# Editing a minibinder against a Thermomonosporaceae adhesin domain-containing protein

The starting design is a 94-residue minibinder that lays its fifth strand alongside a strand of its target, an adhesin domain-containing protein from Thermomonosporaceae. All structures here are predicted, and the binding outcomes are computed from them rather than measured.

Target sequence (possibly one domain of the protein): MTVVAEDRKDIRVILEGVNLKRIAEQAILEPANDDHVIIRCDRLWKRGGYLTAVIARVPRGSDYVRVDTWGRITVTGPLRVAHLHAAKSIEVEEIPSYSSFQVRTTRRDGRPIKVGRTSGDLTAWTKGGAVQIGADHPESLRISTIGGDIDLSGCWDGKALEISGDRGRVTYRRDTCPRHG

Starting binder: DDDEKDFDAFVAALKSGKKSPKEALAEYHKARKKHGKMELLAISQKDGVVVALYKDLKTGSFGRQDVILKPSGNIIIIFTNLENGATQVIFIFN

Binder Gly85, Thr87, Val89, Phe91 and Phe93 make backbone hydrogen bonds with target Asn19, Gly17, Leu15, Val13 and Ile11, respectively. From the binder's first helix, Glu4, Asp8 and Lys15 form salt bridges with target Arg57, Arg12 and Asp10. Each mutant is compared with the parent sequence, meaning the best design so far.

## Mutant 1

Is it worth making p.Glu4Leu and p.Phe7Asn in the binder?

Result: Probably not; binding is predicted to fall. In the first helix, Leu4 still touches target Arg57 but cannot form the salt bridge. Asn7 replaces aromatic packing against target Arg12 with a hydrogen bond. Either exchange could be costly, and neither is kept.

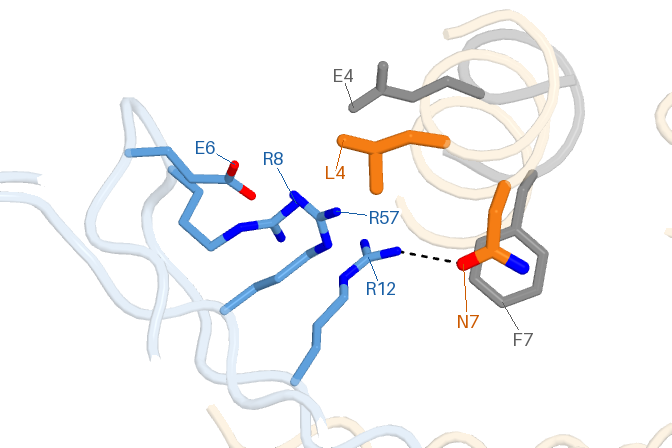
The p.Glu4Leu and p.Phe7Asn edits, with old side chains in gray, new ones in orange, and target Glu6, Arg8, Arg12 and Arg57 in blue. Dashes in these pictures mark polar contacts in a single prediction; the text follows the consensus of the predictions, so the two can differ.

## Mutant 2

True or false: p.Asp8Trp with p.Ile76Leu would boost the binder's affinity.

Result: False; predicted affinity drops sharply. In the parent sequence, Asp8 pairs with target Arg12, while Ile76, on the fourth strand, grazes target Ala24. The mutant cannot be placed reliably on the target, so its contacts are unknown. Trading a salt bridge for a bulky neutral ring is one plausible cause.

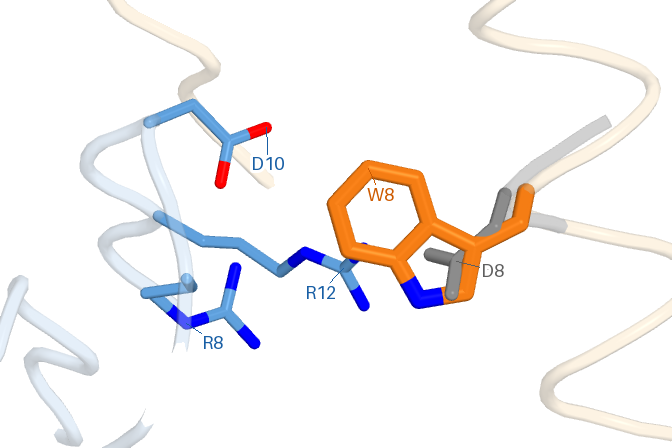
The p.Asp8Trp edit with target Arg8, Asp10 and Arg12.

## Mutant 3

Is the version with p.Ile90Leu and p.Ile92Leu a better binder than the parent sequence?

Result: No, it is predicted to be poorer. On the pairing strand, binder residue 90 still rests against target Ile14, while residue 92 keeps target Arg12 but loses Asp10. Beta-branched isoleucine generally suits strands better than leucine, which may also matter.

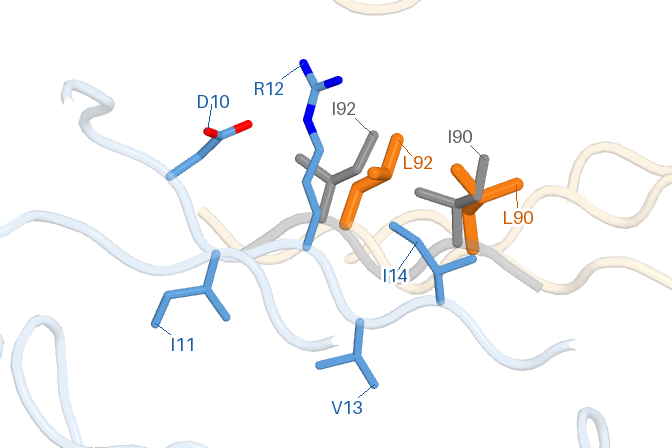
The p.Ile90Leu and p.Ile92Leu edits beside target Asp10 through Ile14.

## Mutant 4

What do p.Arg64Pro and p.Ile76Trp do to binding?

Result: They greatly weaken predicted binding. Binder Arg64, on the third strand, sits near the like charge of target Lys21, and binder Ile76 only brushes target Ala24. No dependable bound arrangement emerges for the mutant. Proline may disrupt its strand, or tryptophan may crowd the interface, outweighing any relief from repulsion.

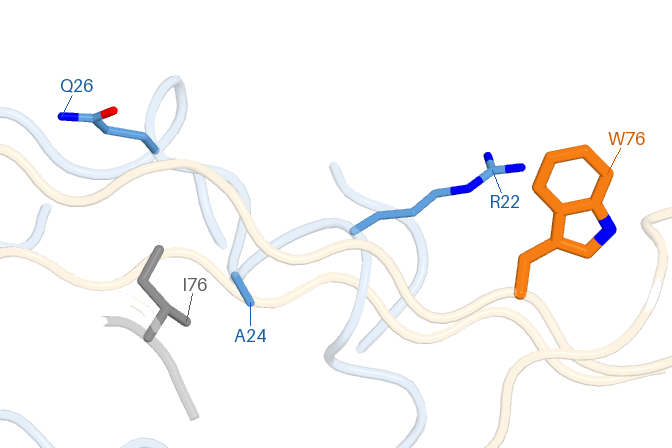
The p.Ile76Trp edit, overlaid on the parent's pose, with target Arg22, Ala24 and Gln26.

## Mutant 5

Which better describes the mutant with p.Asn84Val and p.Phe93Leu: a stronger binder than the parent sequence, or a weaker one?

Result: A weaker one, by prediction. Binder loop residue 84 skims target Val18 either way. Leu93 retains the backbone bond and packing with target Ile11 but loses the ring's reach to target Val13 and Leu29. Binder Ile92 also loses target Asp10. Reduced hydrophobic coverage is a likely explanation.

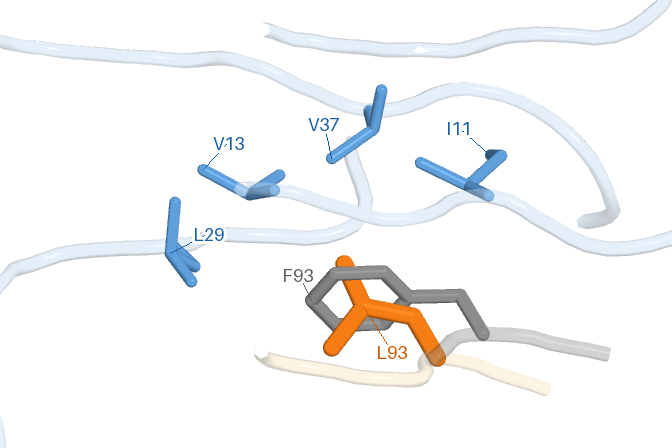
The p.Phe93Leu edit with target Ile11, Val13, Leu29 and Val37.

## Mutant 6

Are p.Phe91Met and p.Phe93Tyr worth making?

Result: Probably, yes; a gain in binding is predicted. Both binder positions keep their backbone bonds. Met91 holds on to target Leu15 and Leu29, gives up Ala24 and gains Val13. Tyr93 still covers target Ile11 and Val13 but leaves Leu29. Flexible methionine may fit this hydrophobic surface better, though the contacts do not settle which edit helps. Both enter the parent sequence.

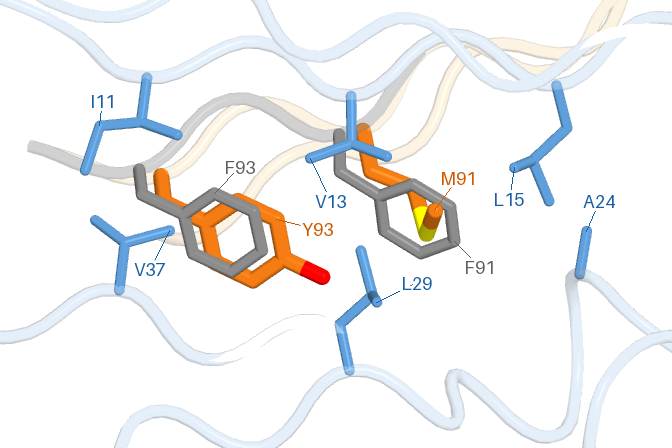
The p.Phe91Met and p.Phe93Tyr edits with target Ile11, Val13, Leu15, Ala24 and Leu29.

## Mutant 7

True or false: p.Gly85His with p.Thr87Phe would raise affinity for the target.

Result: True; predicted affinity goes up. Binder His85 keeps the backbone bond to target Asn19 and adds packing against it. Binder Thr87 touches target Leu20 and hydrogen bonds to the backbone of Asn19 and Leu20. Phe87 gives up those side-chain bonds but spreads across target Leu15 through Leu20, reaching Ile23 and Leu51, with its backbone still paired to Gly17.

Nearby, binder Ile78 gains target Leu20, while binder Val89 stops packing against target Leu15. Burying a large ring among hydrophobic residues plausibly repays the lost bonds, although His85 may contribute too. Both edits are carried forward.

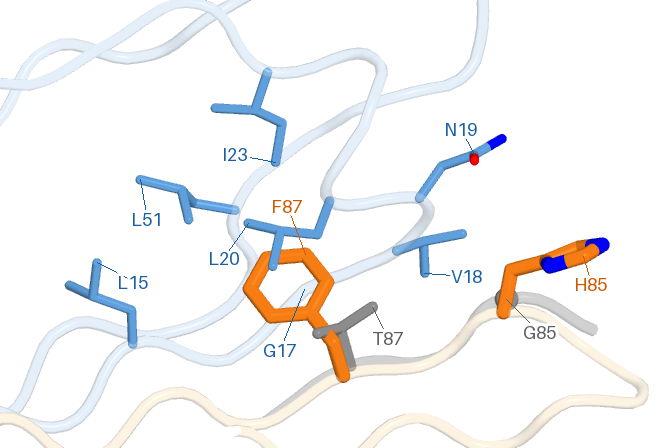
The p.Gly85His and p.Thr87Phe edits with target Leu15, Asn19, Leu20, Ile23 and Leu51.

## Mutant 8

Does the version with p.Phe87Val and p.Ile90Val bind better than the parent sequence?

Result: No, it is modelled as a poorer binder. Val87 keeps its backbone bond, but its packing shrinks to target Leu20. Binder Ile78 and Val89 both lose that leucine, though Val89 regains target Leu15. Binder residue 90 still meets target Ile14, so the missing ring seems the likelier cause.

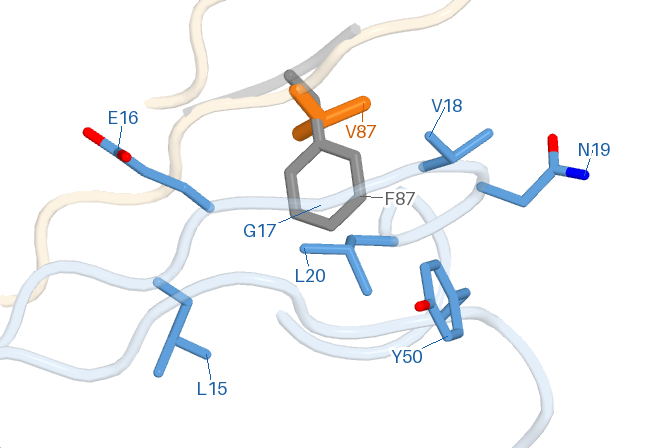
The p.Phe87Val edit with target Leu15 through Leu20 and Tyr50.

## Mutant 9

What happens to binding with p.Val11Glu and p.Phe87Asn?

Result: It is predicted to weaken greatly. Binder Val11, in the first helix, hardly reaches target Arg12. Glutamate there forms a salt bridge with it but also approaches the negative target Asp10. Binder Asn87 hydrogen bonds to the backbone of target Asn19 and Leu20, as threonine does, yet loses most of the ring's packing. Lost burial and charge repulsion may both contribute.

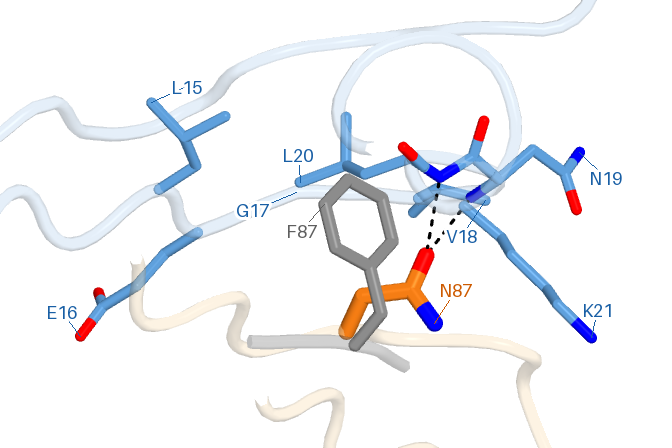
The p.Phe87Asn edit with target Leu15 through Lys21.

## Mutant 10

With p.His85Asp and p.Met91Arg, is the binder stronger or weaker than the parent sequence?

Result: Much weaker, in the prediction. The binder shifts on the target. Asp85 loses histidine's backbone bond and packing with target Asn19 and merely grazes Val18. Arg91 only brushes target Val13, where methionine has a backbone bond and covers both Val13 and Leu15. Charges at these sites may unsettle the strand pairing.

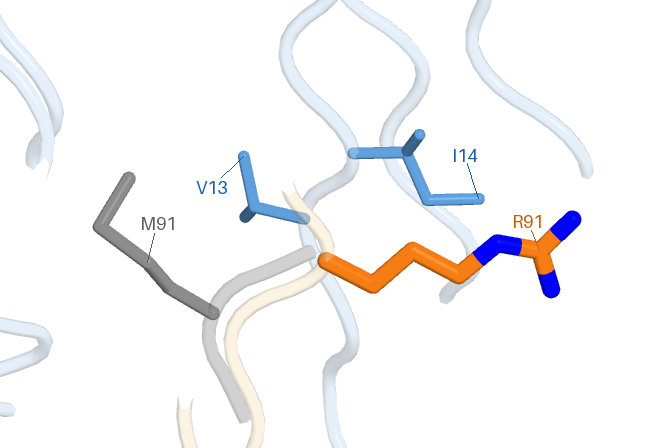
The p.Met91Arg edit with target Val13 and Ile14, the parent binder overlaid on the new pose.

## Mutant 11

Would p.Phe87Leu with p.Met91Glu be worth adopting?

Result: Probably not; a steep fall in binding is expected. Both backbone bonds survive, but binder Leu87 packs only against target Leu20, and binder Glu91 loses the packing with target Val13 and Leu15. A carboxylate is a poor match for that nonpolar surface, and backbone pairing alone appears unable to compensate.

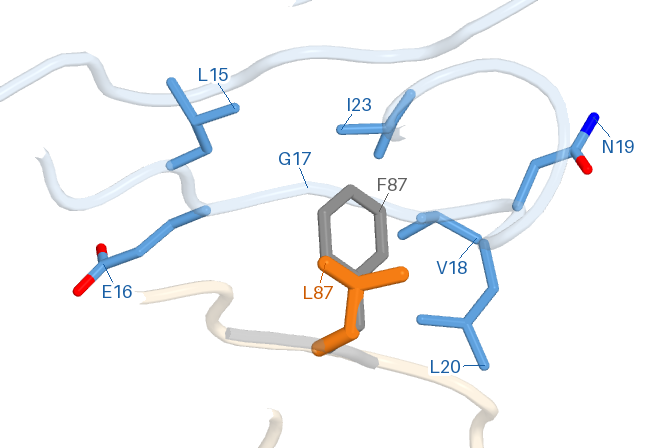
The p.Phe87Leu edit with target Leu15 through Leu20 and Ile23.

## Mutant 12

True or false: p.Phe87Leu with p.Ile90Leu would improve affinity.

Result: False; computed affinity falls a long way. Binder Leu87 meets target Val18, Leu20 and Lys21 but misses Leu15, Ile23 and Leu51. Binder His85 loses its backbone bond to target Asn19, while Leu90 keeps target Ile14. Both edits preserve hydrophobicity, which suggests that size and shape matter as well.

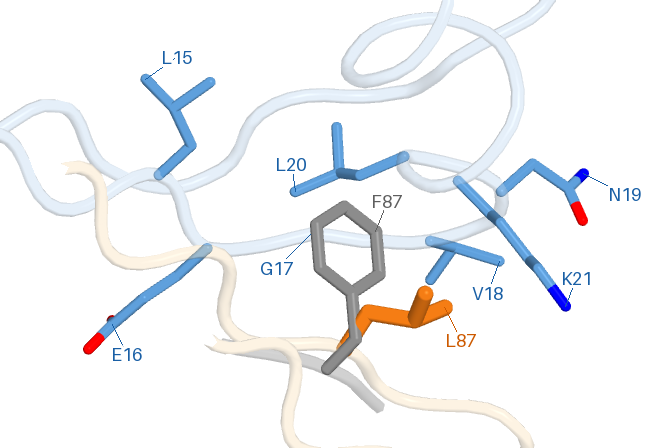
The p.Phe87Leu edit with target Leu15 through Lys21.

## Mutant 13

Is the binder carrying p.Phe7Glu and p.Phe87Arg better than the parent sequence?

Result: No, it is predicted to be far poorer. Binder Glu7 turns a glancing contact with target Arg12 into packing and a salt bridge. However, Arg87 retains only target Leu20 from the ring's packing, and binder His85 loses its backbone bond to target Asn19. Arginine probably suits this hydrophobic patch badly.

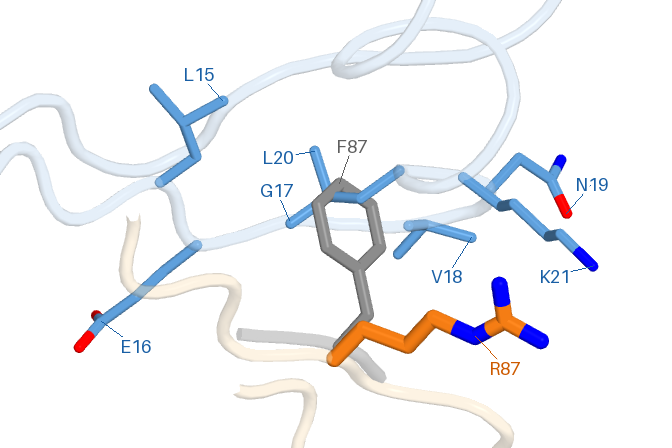
The p.Phe87Arg edit with target Leu15 through Lys21.

## Mutant 14

How do p.Gln88Met and p.Met91Ile affect binding?

Result: They weaken predicted binding. Binder Met88 still lies against target Ile14 and Glu16 but lacks glutamine's hydrogen bond to Glu16. Binder Ile91 keeps its backbone bond yet no longer packs against target Val13 or Leu15, perhaps because it is shorter than methionine. Either loss could explain the decline.

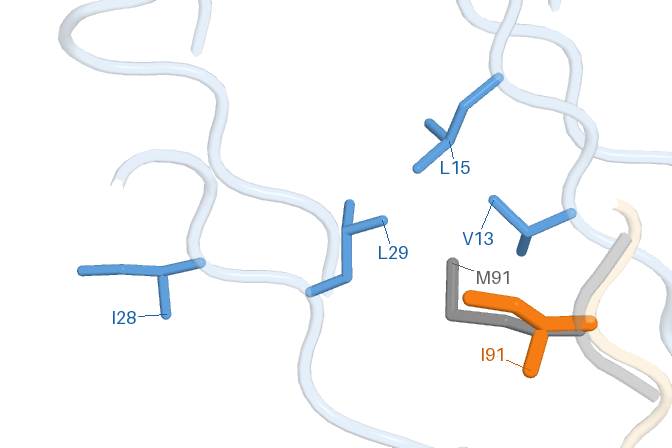
The p.Met91Ile edit with target Val13, Leu15, Ile28 and Leu29.

## Mutant 15

Do p.Asp8Leu and p.His85Phe give a stronger binder than the parent sequence, or a weaker one?

Result: A much weaker one is predicted. In the parent sequence, Asp8 bridges to target Arg12 and His85 pairs with target Asn19. The mutant's placement is too uncertain for its contacts to explain the result, though leucine cannot supply that salt bridge.

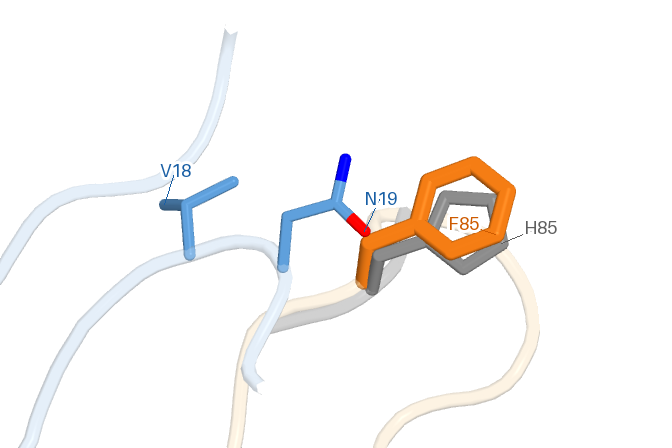
The p.His85Phe edit, overlaid on the parent's pose, with target Val18 and Asn19.

## What this target wants from a binder

The best design by predicted binding is mutant 7, which has a confidently modelled interface and differs from the start by p.Gly85His, p.Thr87Phe, p.Phe91Met and p.Phe93Tyr.

Final binder: DDDEKDFDAFVAALKSGKKSPKEALAEYHKARKKHGKMELLAISQKDGVVVALYKDLKTGSFGRQDVILKPSGNIIIIFTNLENHAFQVIMIYN

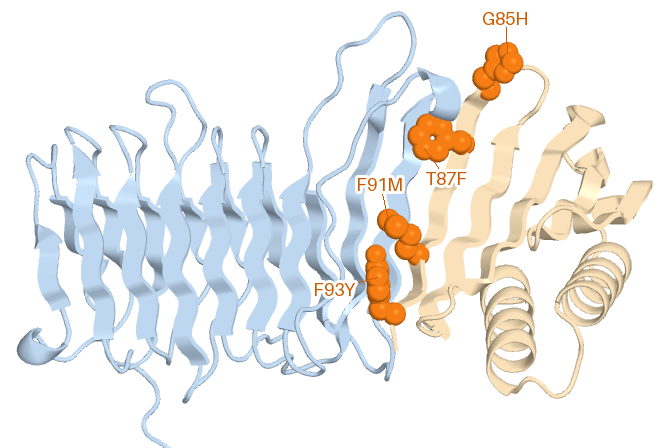
The final complex, with the target in pale blue, the binder in pale orange and side chains changed from the start as orange spheres.

The predictions favor a binder strand whose residues 85, 87, 89, 91 and 93 pair with the target backbone from Asn19 to Ile11. Because every mutant carries two edits, preferences at single positions are inferences.

The most consistent preference is for phenylalanine at binder position 87, reaching target Leu15, Leu20, Ile23 and Leu51. The favored binder also has histidine at 85 against target Asn19, flexible nonpolar methionine at 91 over target Val13 and Leu15, and an aromatic ring at 93 on target Ile11. Binder Ile78 and Val89 cover target Leu20. On the strand's other face, binder Gln88 hydrogen bonds to target Glu16, alongside beta-branched Ile90 and Ile92. In the helix, binder Asp8 and Lys15 complement target Arg12 and Asp10.

The predictions argue against smaller or polar replacements for the ring at binder position 87, charged or shorter side chains at 91, leucine at 90, 92 or 93, and removing the negative charge at 8. In these mutants, an added salt bridge does not make up for lost hydrophobic packing along the paired strands.